How can a small protein grip a surface where charged side chains lie among nonpolar ones? Covering nonpolar groups is generally favourable, but a charge that loses its surrounding water needs compensation. This site on 6,7-dimethyl-8-ribityllumazine synthase from Alphaproteobacteria poses that problem to a 94-residue minibinder. All structures and binding outcomes here are computed, and none is measured.

The target sequence: MIKRKVLLVVANYYNDIADDLVSGALKYINSNETIDDTFKIEHSIQKVPGAFEIPFIISSKRNLYDGFIALGCIIKGETYHFEVISNEVTRKLMDLSIDINKPIGFGLLTCHNKKQAKERSDPDKGNKGAEAAIGCFSGLFPKYING

The starting binder: SEEDEDVDEEEVEEAEEAGKLLKKAQNKGDKKAINALFDEYLAKLSKKFGKEFSDKEKSRAFGDYLALEMYADDNDKKAFRKAIRKIKRALGVN

A model of the two together, with the target as the first chain:
Amino acid sequence: MIKRKVLLVVANYYNDIADDLVSGALKYINSNETIDDTFKIEHSIQKVPGAFEIPFIISSKRNLYDGFIALGCIIKGETYHFEVISNEVTRKLMDLSIDINKPIGFGLLTCHNKKQAKERSDPDKGNKGAEAAIGCFSGLFPKYING
Amino acid sequence: SEEDEDVDEEEVEEAEEAGKLLKKAQNKGDKKAINALFDEYLAKLSKKFGKEFSDKEKSRAFGDYLALEMYADDNDKKAFRKAIRKIKRALGVN
Repeated sequence: MIKRKVLLVVANYYNDIADDLVSGALKYINSNETIDDTFKIEHSIQKVPGAFEIPFIISSKRNLYDGFIALGCIIKGETYHFEVISNEVTRKLMDLSIDINKPIGFGLLTCHNKKQAKERSDPDKGNKGAEAAIGCFSGLFPKYING
Repeated sequence: SEEDEDVDEEEVEEAEEAGKLLKKAQNKGDKKAINALFDEYLAKLSKKFGKEFSDKEKSRAFGDYLALEMYADDNDKKAFRKAIRKIKRALGVN
């Protein structure tokens, strides 16, 4: 089988939210560890203090992985530079994915409050971690996965 | 109970070992090994707390169990205890 390596880059400033995002993403990956008996998925996790660090880690490891999943949470009013961080990180991740020609699944939640963040991250509700994993896999395997 | 956050040292040691084994199994993409590790972990918790777990409880706990990999290389027992509390809450034990 052909190996494909995926890196989860997790900004865990909000530990509880990050755990839920990772839980959802890993449940999806475990359910899709082989794709059409052709590809075998391997993954690693790297934690970072905040969302601002995610683009650098992905860029620095661009040659070590086939795809990336960015996970994290920014809450308005609790994150001093909410609008700047959310817009700049989002823009950089989109540009970086094109620049490195590799998928980056987007699971950086930008929320108005913690209740919204918990609902969106909860694997039994919004399950945004799994959506990010699906986004990454759709870029890796466009013939096999409709995300 | 608000005291369901307490996790004894045996539980921490079991989760730390589970996290290391899980990381190895996931690095190999060994789904059978991952499921066997989870079943063994559940069996230990079932015996310790005297409870059989429902399919819904197991399904939620599985995701929380997989997330233990995030702490496999850390010496952060506080983060491990927090992760274990999530698993126990999913299983309905304290």

In the starting model, the binder's third helix lies across the site. Its Leu66 rests on target Leu26 and Lys27, and its Met70 nestles among target Val10, Asp19, Val22, Ile45 and Lys47.

Is predicted binding up, down or flat after K82R? Up, by a large margin. Lys82, in the binder's fourth helix, only grazes target Asn15 and Asp16. Arginine packs against Asn15 and forms a salt bridge with target Asp19, probably because its longer reach and broad charged tip suit that carboxylate. This mutant becomes the best design so far.

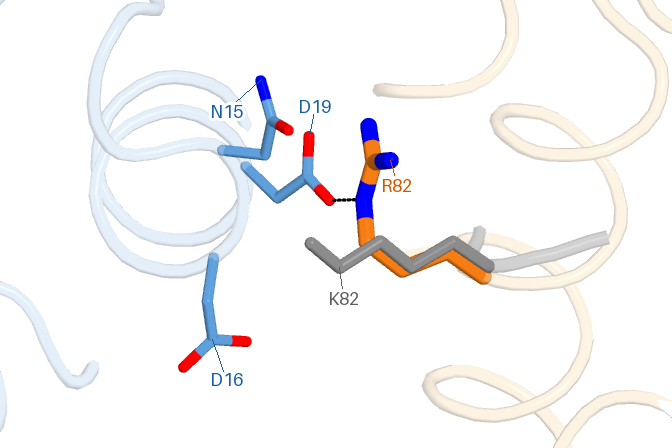
K82R beside target Asn15, Asp16 and Asp19, with the old side chain in gray, the new one in orange and target residues in blue. Here and below, any dashes link polar atoms that lie close in one sampled model; the text counts only contacts that most of the models share.

Does R82H improve complementarity at the interface? No, predicted binding worsens. Histidine is shorter and mostly uncharged, and it merely brushes target Asp16 and Asp19. The salt bridge and the packing on target Asn15 disappear, and a new backbone hydrogen bond from binder Gly29 to target Lys40 apparently cannot make up for them. Arg82 stays.

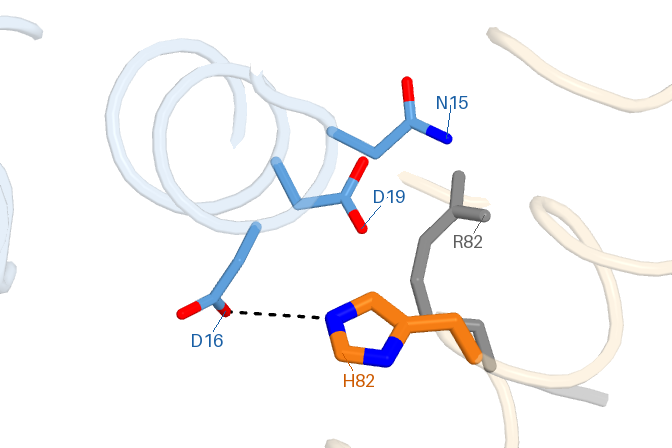
R82H with target Asn15, Asp16 and Asp19.

True or false: making R60M, L66M and D74R together changes binding very little? False; predicted binding deteriorates sharply, and the binder cannot be placed reliably on the target. Beforehand, binder Arg60 in the third helix pairs with target Asp20, Asp122 and Asp124, binder Leu66 touches target Leu26, and the binder's loop residue Asp74 pairs with target Lys47. Removing one charge and reversing another could explain the loss, though the individual effects cannot be separated. None of the mutations is kept.

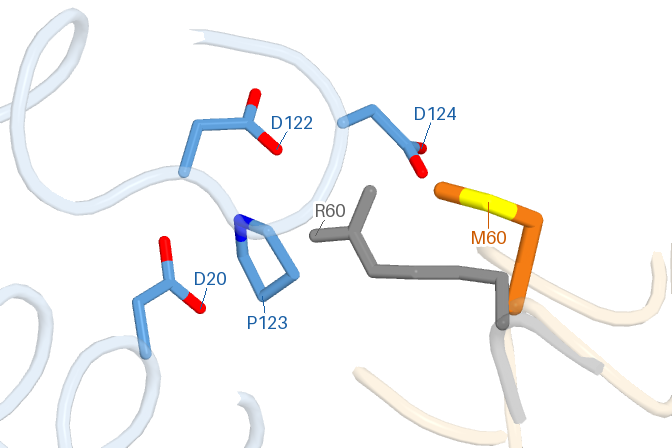
R60M, laid onto the earlier design's pose, with target Asp20, Asp122, Pro123 and Asp124.

What is the effect of R60N on binding? Unfavourable: predicted binding suffers. The arginine's salt bridges to the target's aspartate cluster give way to a faint contact with Asp124. A short, neutral amide seems to lack the reach and charge that this acidic patch rewards, and the binder retains Arg60.

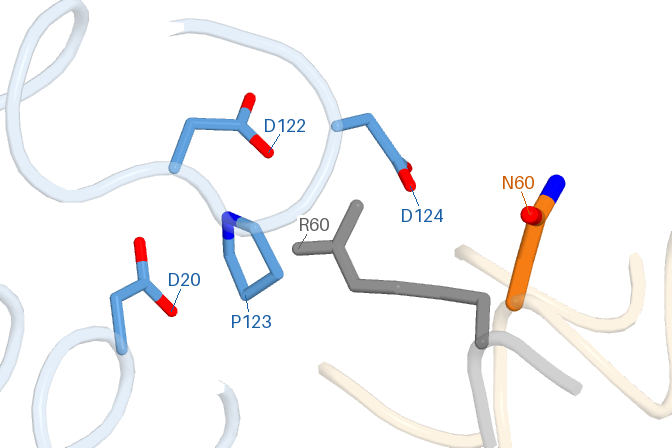
R60N near target Asp20, Asp122, Pro123 and Asp124.

Is the D74W mutant a gain, a loss or neutral? A large predicted loss. Aspartate in this binder loop forms a salt bridge with target Lys47, whereas tryptophan hardly meets the lysine. The big ring appears to offer little packing in return for the missing charge, so Asp74 remains.

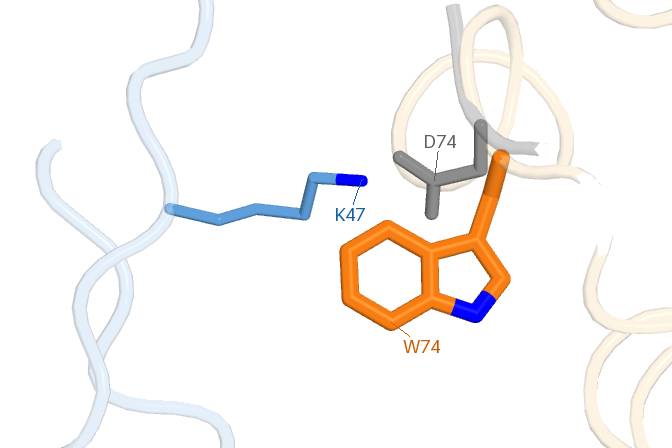
D74W next to target Lys47.

Does a mutant with Q26I, G29Y and E69N hold onto the target as well as before? No, it is predicted to hold on far less well, and its position is uncertain. In the best design so far, Gln26 of the first helix leans on target His43, and the binder's loop residue Gly29 skims target Glu33, Lys40 and Ile41. Binder Glu69, in the third helix, hydrogen-bonds to His43 and packs against target Ile45. A tyrosine may crowd the loop, but any of the mutations could be responsible, and all are dropped.

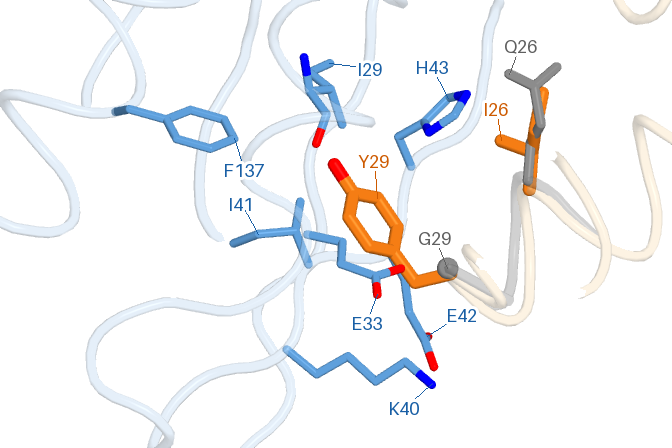
G29Y and Q26I, laid onto the earlier design's pose, with target Ile29, Glu33, Lys40, Ile41, Glu42, His43 and Phe137.

Up, down or flat: where does predicted binding go after E69I? Far down. Isoleucine preserves the packing on target Ile45, but its side chain cannot hydrogen-bond to target His43. Elsewhere, binder Lys31 loses its backbone hydrogen bond to target Glu33, and binder Lys86 trades a salt bridge with target Asp16 for a hydrogen bond to that residue's backbone. A branched, nonpolar group may sit poorly here and shift the binder, and the mutation is set aside.

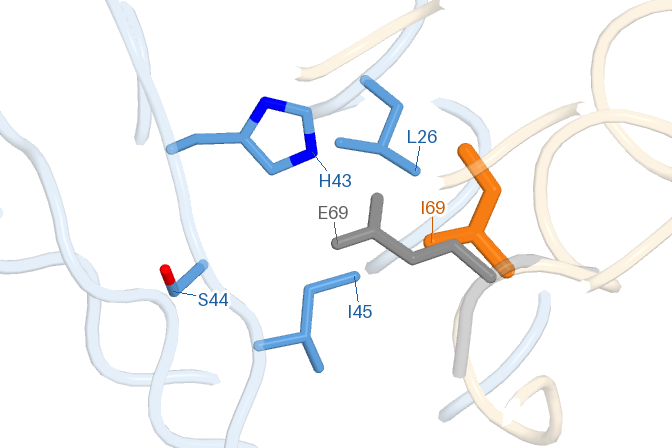
E69I with target Leu26, His43, Ser44 and Ile45.

Do K31V, G63N and M70F together improve the fit to the target? No, predicted binding is much worse, with no dependable model of the complex. Before the change, Lys31 in the binder's second helix and Gly63 in its third make backbone hydrogen bonds to target Glu33 and Ser23, respectively, while binder Met70 fills the patch around target Val10, Val22 and Ile45. Adding a side chain at the glycine or replacing flexible methionine with a rigid ring might prevent close approach, although neither is tested alone. The best design so far stands.

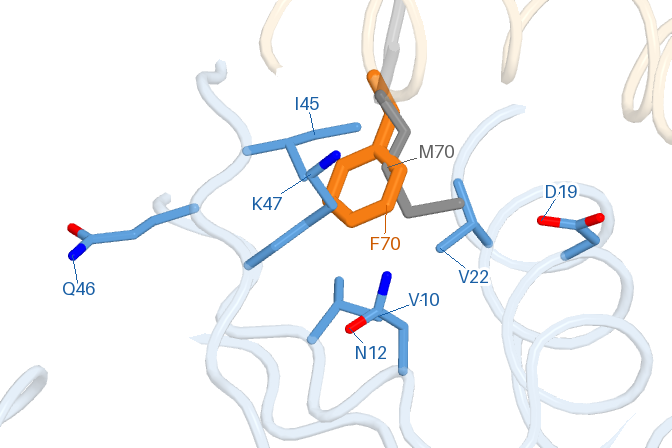
M70F, laid onto the earlier design's pose, among target Val10, Asn12, Asp19, Val22, Ile45, Gln46 and Lys47.

True or false: Y71I makes little difference to binding? False; predicted binding falls steeply. Tyr71, in the binder's third helix, both lies against target Asp19 and hydrogen-bonds to it. Isoleucine has neither the ring nor a side-chain donor, which is a plausible cause, though the mutant's placement is too uncertain to show its new contacts. Tyr71 is retained.

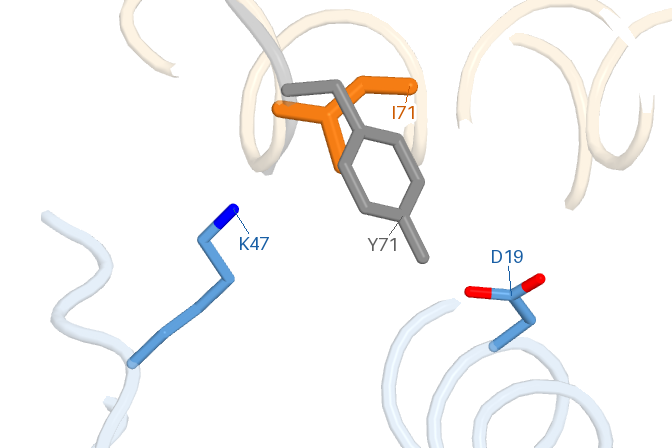
Y71I, laid onto the earlier design's pose, with target Asp19 and Lys47.

How does D74Q affect binding? Very unfavourably: predicted binding suffers greatly, and no trustworthy bound arrangement emerges. Glutamine is polar, but it cannot reproduce the aspartate's salt bridge to target Lys47. Since tryptophan also fares badly, the negative charge probably matters in this binder loop. Asp74 stays.

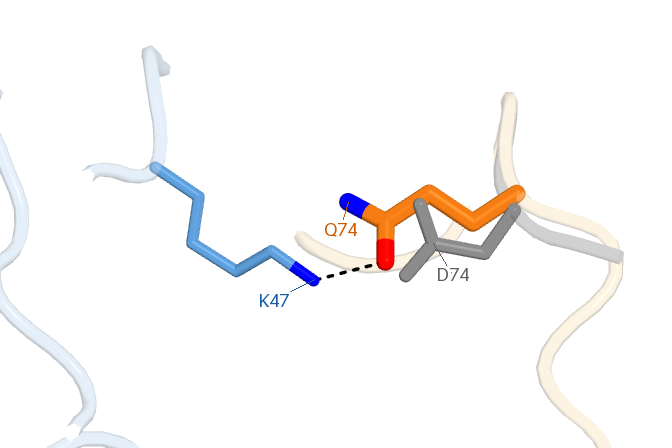
D74Q beside target Lys47.

Gain, loss or neutral: which describes the mutant with N27Q, R60H and Y71W? A predicted loss. Binder position 27, in the first helix, remains in marginal contact with target Glu42 and His43. Binder Trp71 keeps a hydrogen bond to target Asp19 and extends its packing to target Asn15 and Lys47. Binder His60, however, gives up the arginine's salt bridges and only grazes target Lys27 and Asp124. That echoes R60N and may account for the result, leaving the value of tryptophan unresolved. None is carried forward.

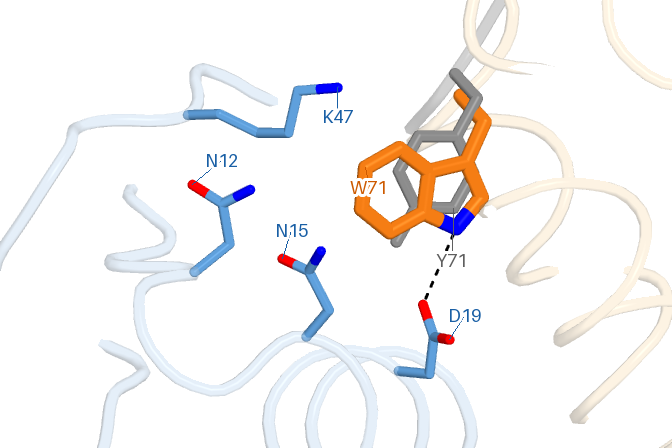
Y71W with target Asn12, Asn15, Asp19 and Lys47.

Does the E69L mutant grip the target as well as the best design so far? No, its predicted grip is far weaker. Leucine loses the glutamate's hydrogen bond to target His43 and makes only glancing contact with that residue and target Leu26 and Ile45. Binder Lys31 again loses its backbone bond to target Glu33. As with isoleucine, a bulky hydrocarbon seems unsuited to this spot despite its nonpolar neighbours, and it is not kept.

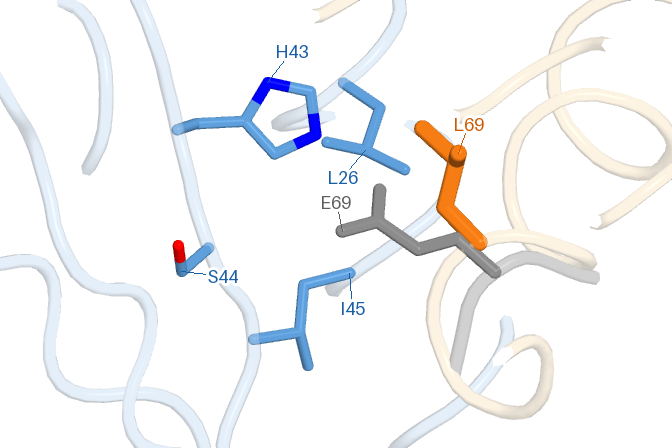
E69L near target Leu26, His43, Ser44 and Ile45.

Does N27K leave predicted binding up, down or flat? Flat. Both asparagine and lysine at this binder position scarcely reach target Glu42 and His43, so the added charge finds no firm partner. Binder Gln26 gains a hydrogen bond to His43 without evident benefit, and Asn27 stays.

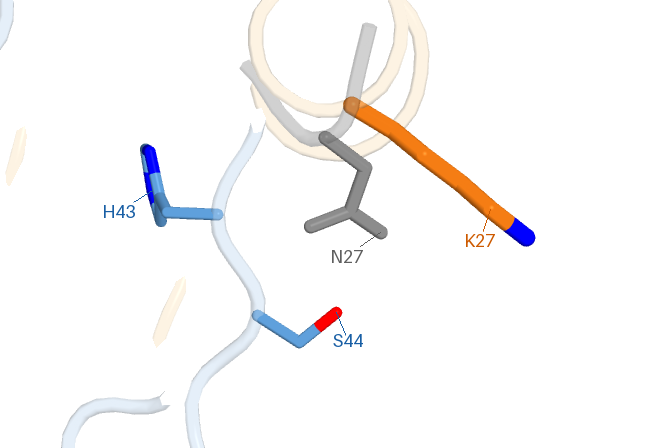
N27K beside target His43 and Ser44.

Does D64R make the interface more complementary? Yes, predicted binding improves greatly. Asp64, in the binder's third helix, holds a negative charge close to target Asp20. Arginine removes that pairing, forms salt bridges with target Asp122 and Asp124, and rests on target Pro123, while the backbone bond to target Ser23 persists. Turning repulsion into attraction apparently outweighs the loss of binder Arg60's bridge to Asp122 and binder Lys31's bond to target Glu33. Carrying K82R and D64R, this mutant is now the best design so far.

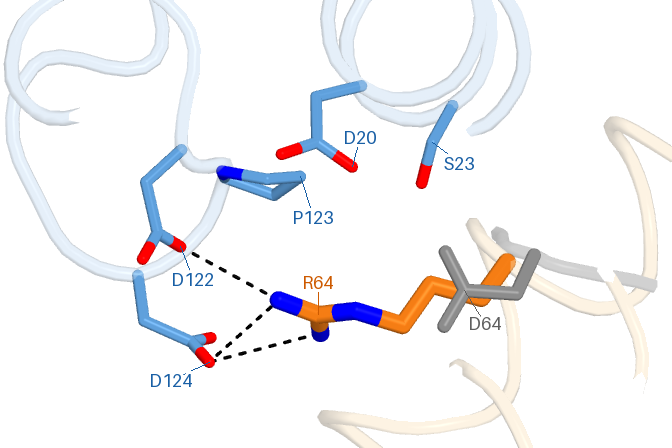
D64R with target Asp20, Ser23, Asp122, Pro123 and Asp124.

True or false: R64L leaves binding about where it is? False; predicted binding deteriorates. Leucine keeps the backbone bond to target Ser23 but loses the salt bridges and the contact with target Pro123. Among other shifts, binder Arg82 exchanges its bridge to target Asp19 for a hydrogen bond to target Asn15. Because leucine also avoids the original repulsion, arginine's own contacts probably supply part of its advantage. Arg64 is kept.

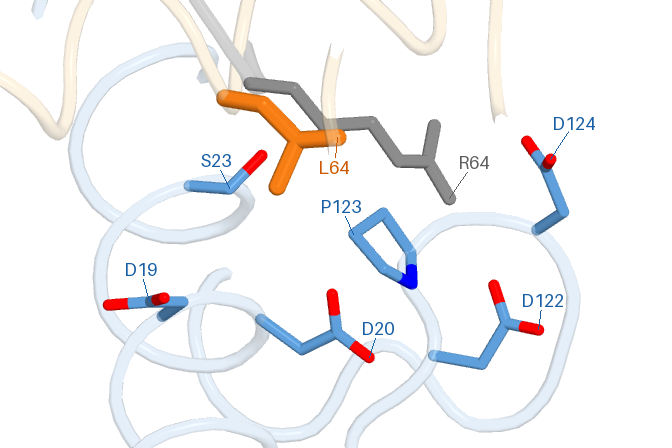
R64L among target Asp19, Asp20, Ser23, Asp122, Pro123 and Asp124.

What is the combined effect of F62Q, E69S and A83L? Favourable: predicted binding improves. In the binder's third helix, Gln62 loses the phenylalanine's packing on target Asn30, and Ser69 gives up the hydrogen bond to target His43, only brushing target Leu26 and Ile45. In the fourth helix, Leu83 packs against target Asp19, where alanine has no steady contact. Binder Gln26 also gains a backbone-to-backbone hydrogen bond with His43, and binder Lys31 and Asn35 engage Asn30, while some contacts with target Ser23 and Asp19 lapse. The binder may be settling differently, but no single mutation can take the credit. All three are carried forward.

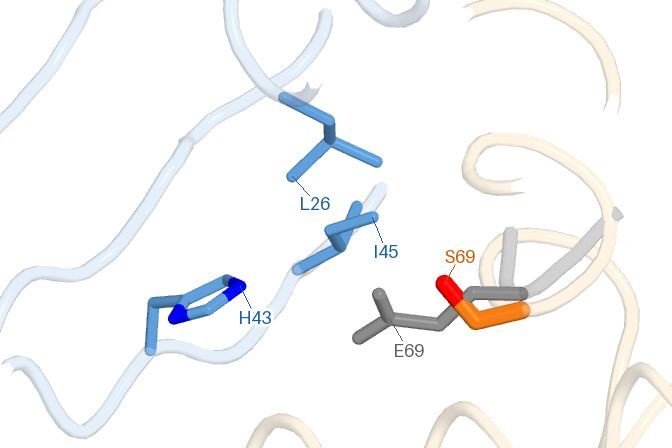
E69S with target Leu26, His43 and Ile45.

This last mutant is the best overall. It carries F62Q, D64R, E69S, K82R and A83L, has a confidently modelled interface, and is predicted to bind far better than the starting binder.

Its sequence: SEEDEDVDEEEVEEAEEAGKLLKKAQNKGDKKAINALFDEYLAKLSKKFGKEFSDKEKSRAQGRYLALSMYADDNDKKAFRRLIRKIKRALGVN

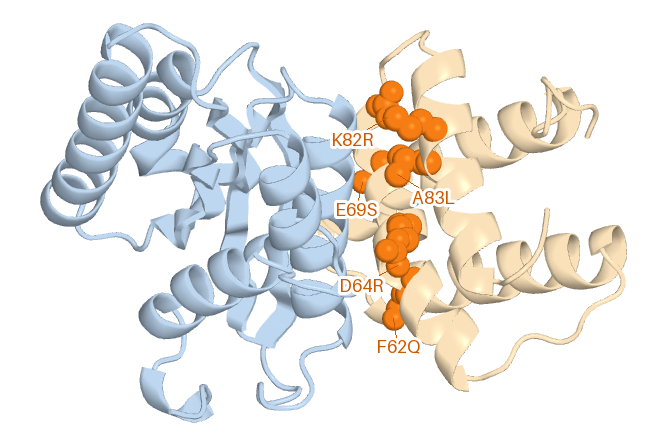
The whole final complex, with the target in pale blue, the binder in pale orange and the side chains that differ from the start as orange spheres.

The predictions favour a binder that meets this target's aspartates with long, positive side chains. That means arginine at binder positions 60 and 64, by the acidic patch around target Asp124, and at position 82, facing target Asp19. They also favour a negative charge at binder position 74 for target Lys47, and an aromatic hydrogen-bond donor at position 71 for Asp19. Binder Leu66 and Met70 supply the central nonpolar packing, Gly63 lies close to target Ser23, and the backbones of binder Gln26 and Asn27 pair with that of target His43.

The choices to avoid, by these predictions, are an acid at binder position 64, neutral replacements for the charged residues at 60, 64, 74 and 82, and isoleucine or leucine at 69. A small polar serine is accommodated there, at least alongside binder Gln62 and Leu83, so the glutamate's hydrogen bond appears dispensable in that setting.